Target, a bacterial YgiT-type zinc finger domain-containing protein: MKKICNFCGNKNFRERYVQYIYKHDDQFLVVNNVPCEECEYCGEQYFKADVLKKIEKDFGDIYLSGKRAKKEIKVPVEEFVEI

Starting design, an 82-residue minibinder: QTILDRIEDEIRRQRPELREIYIEYVAKSAQALQGYGVTRPVTIYVEDENGNRYRVNMLVRIERRGSGIRVYIYIYDIRRIN

A model of the two together, with the target as the first chain:
């Protein structure tokens, strides 16, 4: 898989497994251990299309089709004008 | 069906010479595809049936239209990378 980093032009990438936060319509899905390729120089991350499509499908399964997530977390919400 | 599928379709429609491409990779900035009404830069890497690979830089905006969505893209750079 030969690609060039769009930000720095470096051609060297390392495999990483990262947390990916998918947001749509103010709803969130946190997916852990998502594979990506990370530029060794600047750290820009690249995700395969099939990986992102699986995440989008899982989002729909949970929020539109009643699938239950493996677990849930609580996320604090603030309004800037009040802090 | 997915937002990426719709982006592929729009690229193929706008650039007939790329009719046979599929998205291979998306830069992290693809998280910006998750909101309506905002124009965002997106970098993708596509591959055609002959193994030619291209970097595509574009502006993407997603609009809600009735019960569905409409995807607008503006491609401002295409570079073959192999």
């Amino acid at each position: 898989m030969k690609k060039i980093c769009n930000f720095c032009g470096n051609k060297n990438f390392r495999e990483r497994y990262v947390q990916y936060i998918y947001k749509h319509d103010d709803q969130f899905l946190v997916v852990n251990n998502v594979p990506c390729e990370e530029c060794e120089y600047c750290g820009e991350q690249y995700f395969k299309a099939d990986v992102l499509k699986k995440i989008e499908k899982d989002f729909g399964d949970i929020y539109l089709s009643g699938k239950r997530a493996k677990k849930e977390i609580k996320v604090p919400v603030e309004e800037f004008v009040e802090i | 069906q997915t937002i990426l599928d719709r982006i592929e379709d729009e690229i193929r429609r706008q650039r007939p010479e790329l009719r046979e491409i599929y998205i291979e990779y998306v830069a992290k900035s693809a998280q910006a595809l998750q909101g309506y009404g905002v124009t965002r830069p997106v970098t993708i890497y596509v591959e055609d049936e002959n193994g030619n690979r291209y970097r595509v830089n574009m502006l993407v905006r997603i609009e809600r239209r009735g019960s569905g969505i409409r995807v607008y893209i503006y491609i401002y750079d295409i570079r073959r990378i192999n």

The site combined a target helix (A49, L52, K53, E56), strand segments at Y20 to H24, E37 and E44 to K48, and loop residues M1, K3, N6 and D25. In the starting design, the binder's first helix lay against the target helix, with D5 and E8 forming salt bridges to target K53. Binder E24, V26 and K28 made backbone hydrogen bonds with target A49, F47 and Q45, respectively, while binder Q34 and Y36 reached target Y22 to D25. Nothing was measured in a lab: all structures and outcomes were computed.

## Mutant 1

What Y45->W/N57->Y did to predicted binding was weaken it. Binder Y45, on the second strand, had packed against target K3 and Y46 and hydrogen-bonded to the backbone of target I4. N57, on the third strand, had only grazed target N6. Tryptophan lacks tyrosine's hydroxyl and both replacements were bulkier, but the mutant could not be placed reliably on the target, so the cause remained uncertain.

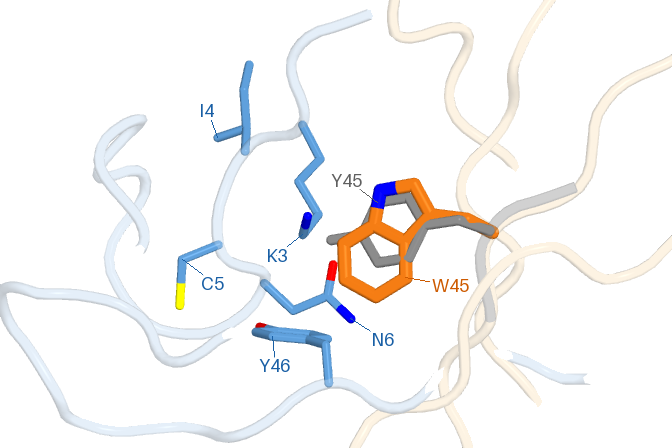
Y45->W near target K3, I4, N6 and Y46, with the old side chain in gray, the new one in orange and target residues in blue. In every panel, a dashed line is a polar contact in that particular model; some don't hold up in repeat predictions, and the text doesn't count them.

## Mutant 2

With N57->D/I81->L, the binder was predicted to hold the target about as tightly as the parent sequence, which was retained. Position 57 lost its faint contact with target N6, and loop position 81 went from brushing target K2 and K3 to brushing M1. Both seemed too peripheral to matter much.

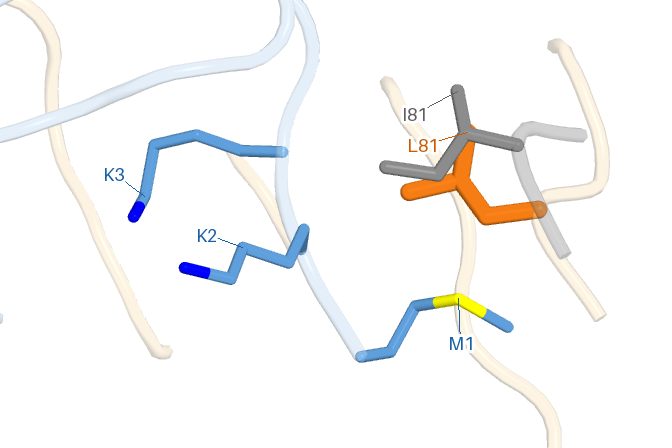
I81->L beside target M1, K2 and K3.

## Mutant 3

There was reason to expect that I23->A/A27->S made binding stronger, and this mutant became the parent sequence. Shortening residue 23, on the first strand, removed most of its packing against target A49. S27, at the start of the second helix, lay against target Y46 as alanine had. These contacts did not explain the gain.

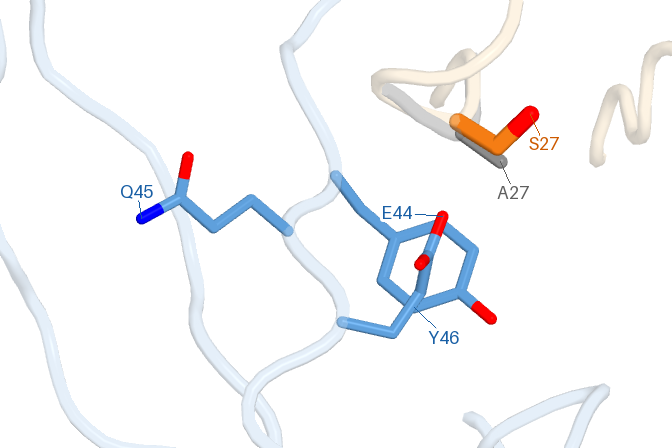
A27->S beside target E44, Q45 and Y46.

## Mutant 4

Swapping in K28->Y/Q31->F left a weaker predicted binder. In the second helix, K28 had hydrogen-bonded to target Q45 and packed against Q45 and F47, while Q31 had rested on target Y20 and bonded to the backbone of I21. Rigid rings may have fitted poorly where flexible polar chains had been, though no dependable model of the complex emerged.

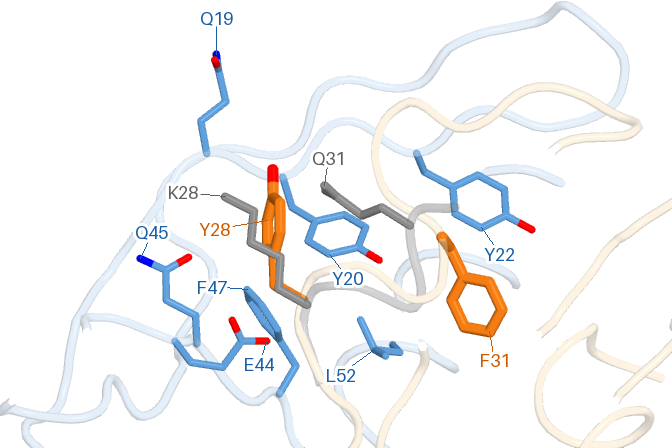
K28->Y/Q31->F among target Y20, Y22, Q45, F47 and L52.

## Mutant 5

Carrying E24->Y/K28->N, the binder was impaired in predicted binding relative to the parent sequence. Binder E24 and K28 had anchored the ends of the backbone pairing, at target A49 and Q45. Asparagine may have been too short to replace lysine's packing on target F47, but the mutant's placement was uncertain and neither mutation was tested alone.

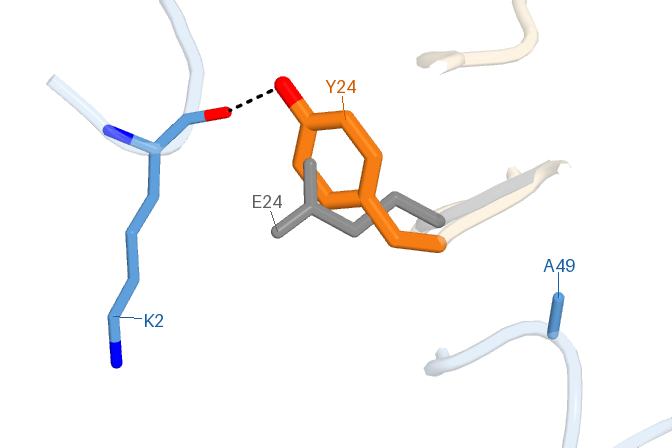
E24->Y near target K2 and A49.

## Mutant 6

Once the binder took on S27->P/Y36->L, its engagement with the target was likely impaired. S27 had packed against target Y46, and Y36, in a loop, had contacted target H24 and D25, with a hydrogen bond to D25. Proline restricts the backbone and leucine has no hydroxyl. Either could have mattered, but the bound arrangement was too uncertain to tell.

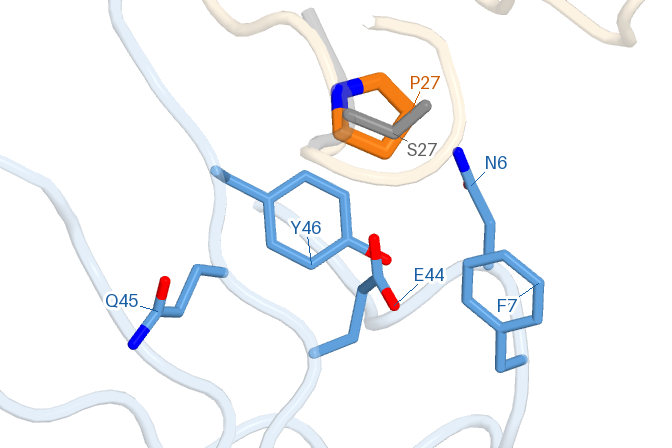
S27->P near target F7, Q45 and Y46.

## Mutant 7

The predicted effect of L4->I/V26->P was to strengthen binding greatly, and this became the parent sequence. In the first helix, I4 kept leucine's contacts with target A49 and K53 and also reached L52. V26 had paired with the backbone of target F47 and touched L52, whereas P26 packed against target F7 and Y46, rings well suited to proline's nonpolar surface.

In the new parent sequence the backbone pairing had shifted by one residue: binder A23, Y25 and S27 now bonded to target A49, F47 and Q45. Proline has no amide hydrogen to donate, which plausibly favored this shift, although the two mutations were not separated. Binder A30 also gained contact with target Y20 and L52, while binder Y45 left target K3 and I4 and replaced binder T43 against N6.

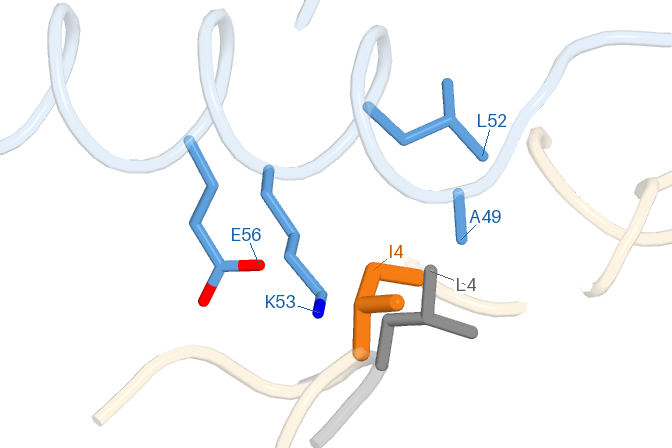
L4->I against target A49, L52, K53 and E56.

## Mutant 8

As for E24->M/Q34->E, the modelled binding was far looser. Binder E24 had formed a salt bridge with target K3, despite lying near the like-charged target E37. Methionine gave this up for packing on target Y46 and F47. In the second helix, Q34 had hydrogen-bonded to target Y20 and the backbones of I21 and K23, and packed on Y22. E34 kept only the K23 bond and touched target H24. The lost salt bridge and a poorly accommodated charge at 34 were both plausible costs.

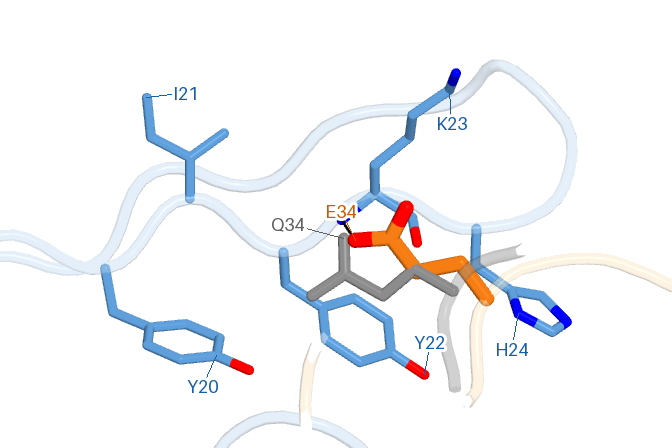
Q34->E along target Y20 to H24.

## Mutant 9

D5->L/Y25->H was expected to make binding much weaker. L5 still touched target K53 but could not form aspartate's salt bridge. H25 kept tyrosine's backbone pairing with target F47 and its contacts with A49 and L52, though a smaller, more polar ring may have suited that nonpolar patch less well. Binder A30 and Q34 also lost contacts with target Y20 and I21, respectively.

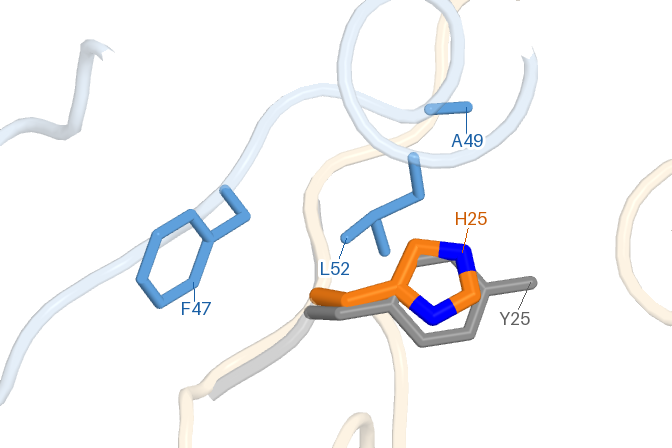
Y25->H beside target F47, A49 and L52.

## Mutant 10

Introducing A30->L/R53->M gave a weaker binder in the prediction. L30, in the second helix, added target F47 to alanine's contacts with Y20 and L52, while third-strand residue 53 moved from target K3 to M1. Binder Q34 lost its hold on target Y22 and K23, suggesting that extra bulk at 30 may have displaced the helix.

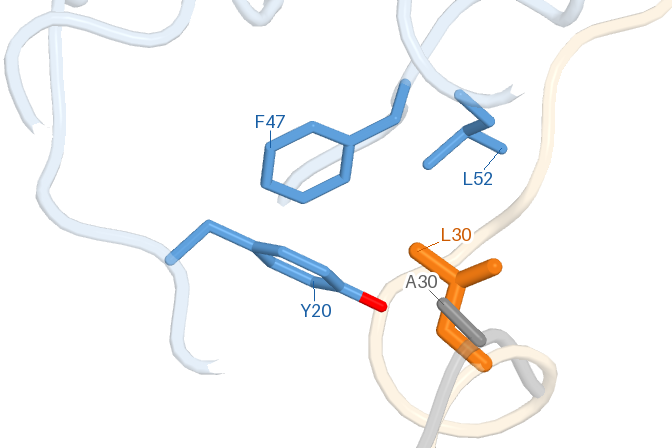
A30->L among target Y20, F47 and L52.

## Mutant 11

Bearing I3->L/Y25->M, the binder fell below the parent sequence in computed binding. L3, in the first helix, contacted target E56 just as isoleucine had. M25 kept the pairing with target F47 and the contact with L52 but lost A49, perhaps because a thin, flexible chain covered the patch less well than a ring. Binder A30 and Q34 again lost contacts with target Y20 and I21.

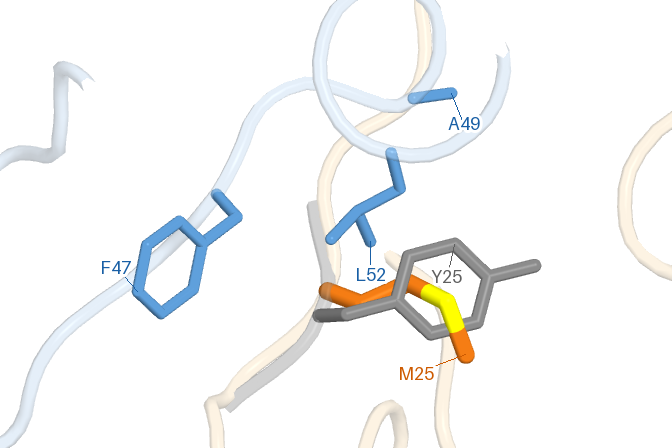
Y25->M beside target F47, A49 and L52.

## Mutant 12

With P26->A/I69->E in place, engagement with the target was likely impaired severely. A26 still touched target Y46 but lost F7, along with proline's backbone rigidity. On the fourth strand, I69 had packed against target H24, and glutamate hydrogen-bonded to it instead. The result was consistent with a need for nonpolar packing at one or both positions.

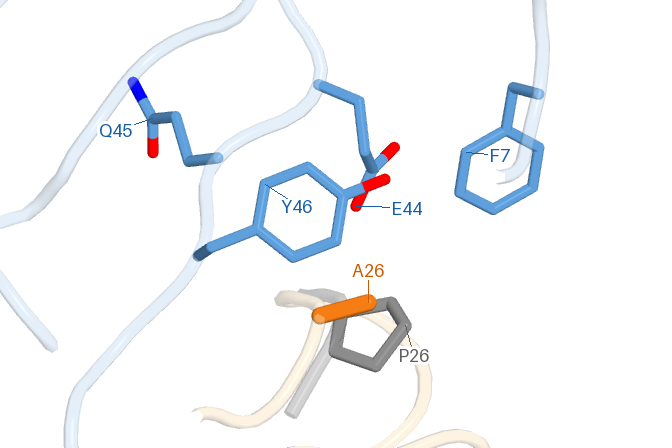
P26->A near target F7, Q45 and Y46.

## Mutant 13

What A23->L/Y36->W did to modelled binding was weaken it sharply. L23 kept the backbone bond to target A49, but its larger side chain gained no contact. W36 still packed on target H24 but lost tyrosine's hydrogen bond to it and the contact with D25. Crowding at 23 or the missing hydroxyl at 36 could have been responsible.

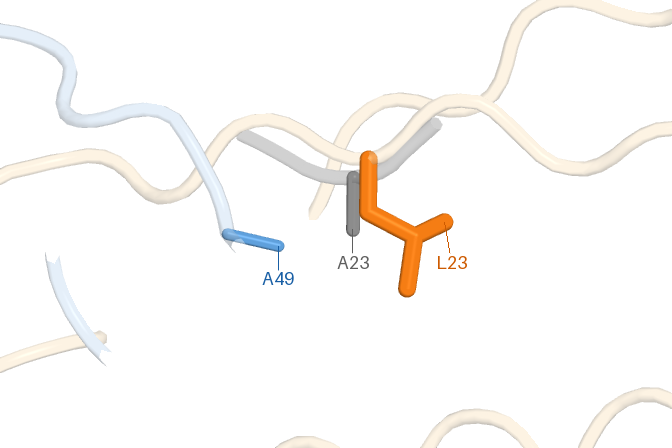
A23->L beside target A49.

## Mutant 14

For I4->L/A30->T, the prediction was much looser binding. Restoring leucine at 4 kept target L52 and K53 but lost A49. T30 retained alanine's contacts with target Y20 and L52 and added a hydrogen bond to Y20. Isoleucine may have fitted the target helix better, or a branched polar residue may have been awkward at 30.

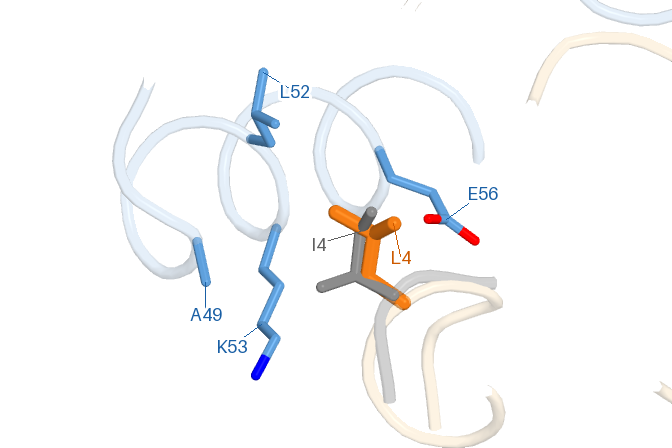
I4->L against target A49, L52, K53 and E56.

## Mutant 15

There were grounds to expect weaker binding from A23->Y/Y25->I. Both positions kept their backbone bonds, to target A49 and F47, and I25 still packed against A49 and L52. However, binder A30 lost target L52 and binder Q34 lost its bond to target I21, hinting that the changed side-chain shapes had unsettled the second helix.

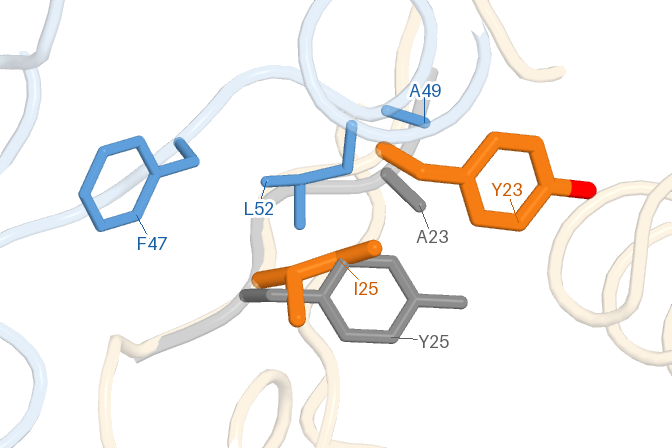
A23->Y/Y25->I beside target F47, A49 and L52.

## Mutant 16

Swapping in Y25->F/Q34->M produced a stronger predicted binder, which became the parent sequence. F25 preserved tyrosine's contacts with target F47, A49 and L52, so the hydroxyl appeared dispensable. M34 exchanged glutamine's hydrogen bonds for packing across target Y20, Y22 and K23, where a flexible nonpolar chain could suit the two rings and lysine's hydrocarbon stem. Binder A30 lost contact with target Y20. The gain could not be assigned to either mutation alone.

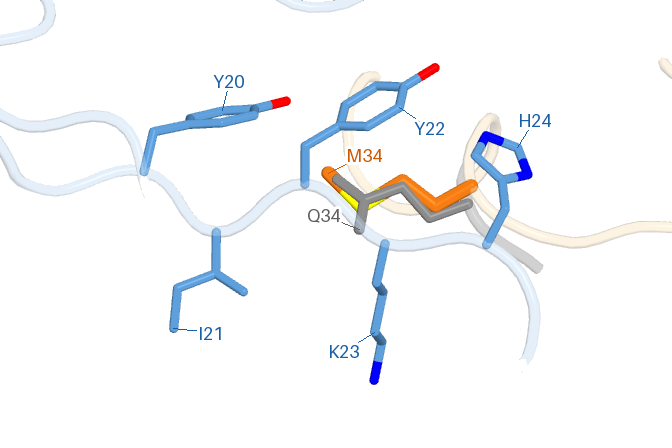
Q34->M along target Y20 to H24.

## Mutant 17

Carrying I3->Y/S27->H, the binder was predicted to bind less well than the parent sequence. Y3 kept its contacts with target E56 and added packing and a hydrogen bond to target Y22. H27 kept the pairing with target Q45 and added contacts with E44 and F47. Binder A30 lost target L52, but otherwise the contacts did little to explain the decline.

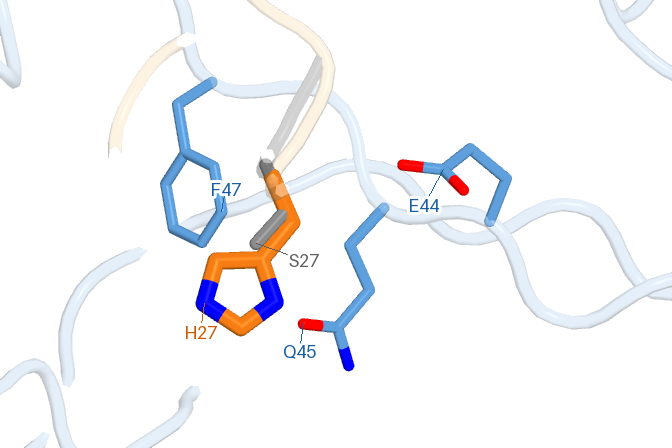
S27->H beside target E44, Q45 and F47.

## Mutant 18

When the binder took on D5->L/F25->L, its engagement was expected to suffer greatly. L5 lost the salt bridge and scarcely reached target K53, and binder T2 lost that residue too. L25 kept phenylalanine's contacts with target F47, A49 and L52, while binder A30 slipped off L52. Both mutants containing D5->L fared very poorly, pointing to the salt bridge, although both also changed position 25.

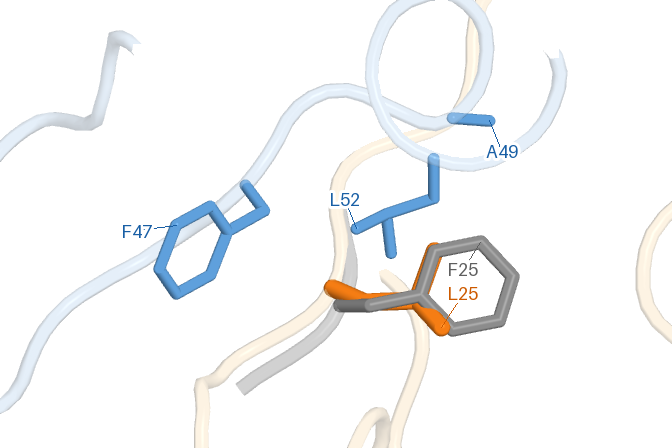
F25->L beside target F47, A49 and L52.

## Final design and the target's preferences

Mutant 16 was the best design, with a confidently modelled interface and far stronger predicted binding than the start. It carried L4->I/I23->A/Y25->F/V26->P/A27->S/Q34->M.

Final sequence: QTIIDRIEDEIRRQRPELREIYAEFPSKSAQALMGYGVTRPVTIYVEDENGNRYRVNMLVRIERRGSGIRVYIYIYDIRRIN

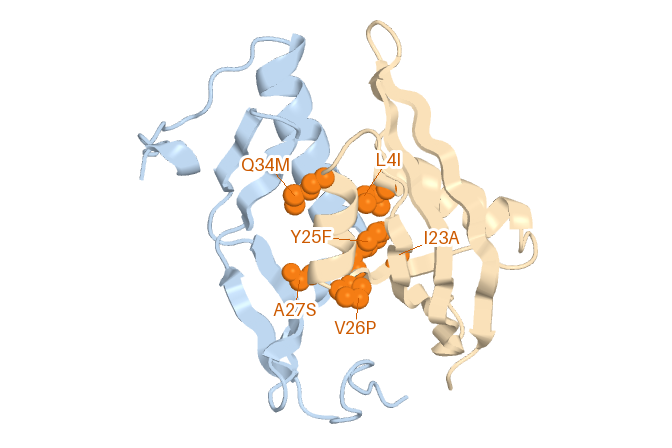
The final complex, with the target in pale blue, the binder in pale orange and side chains that differ from the start as orange spheres.

The predictions favored backbone pairing of binder positions 23, 25 and 27 with target A49, F47 and Q45, with small side chains at 23 and 27 and proline at 26 against target Y46. Target A49 and L52 were best covered by isoleucine at binder position 4 and phenylalanine or tyrosine at 25, with alanine at 30 beside L52. Methionine at 34 suited target Y20, Y22 and K23, and tyrosine at 36 suited target H24 and D25. Around this core, the favored design placed acidic D5 and E8 against target K53, E24 against target K3, and basic R64 against target D25.

The predictions disfavored mutants that removed the acid at binder position 5 or 24, enlarged 23, 27 or 30, replaced P26 or Y36, put histidine or a nonaromatic chain at 25, or placed a negative charge at 34 or 69. Because all mutations came in pairs, these preferences were inferences, and additional contacts alone did not reliably signal better predicted binding.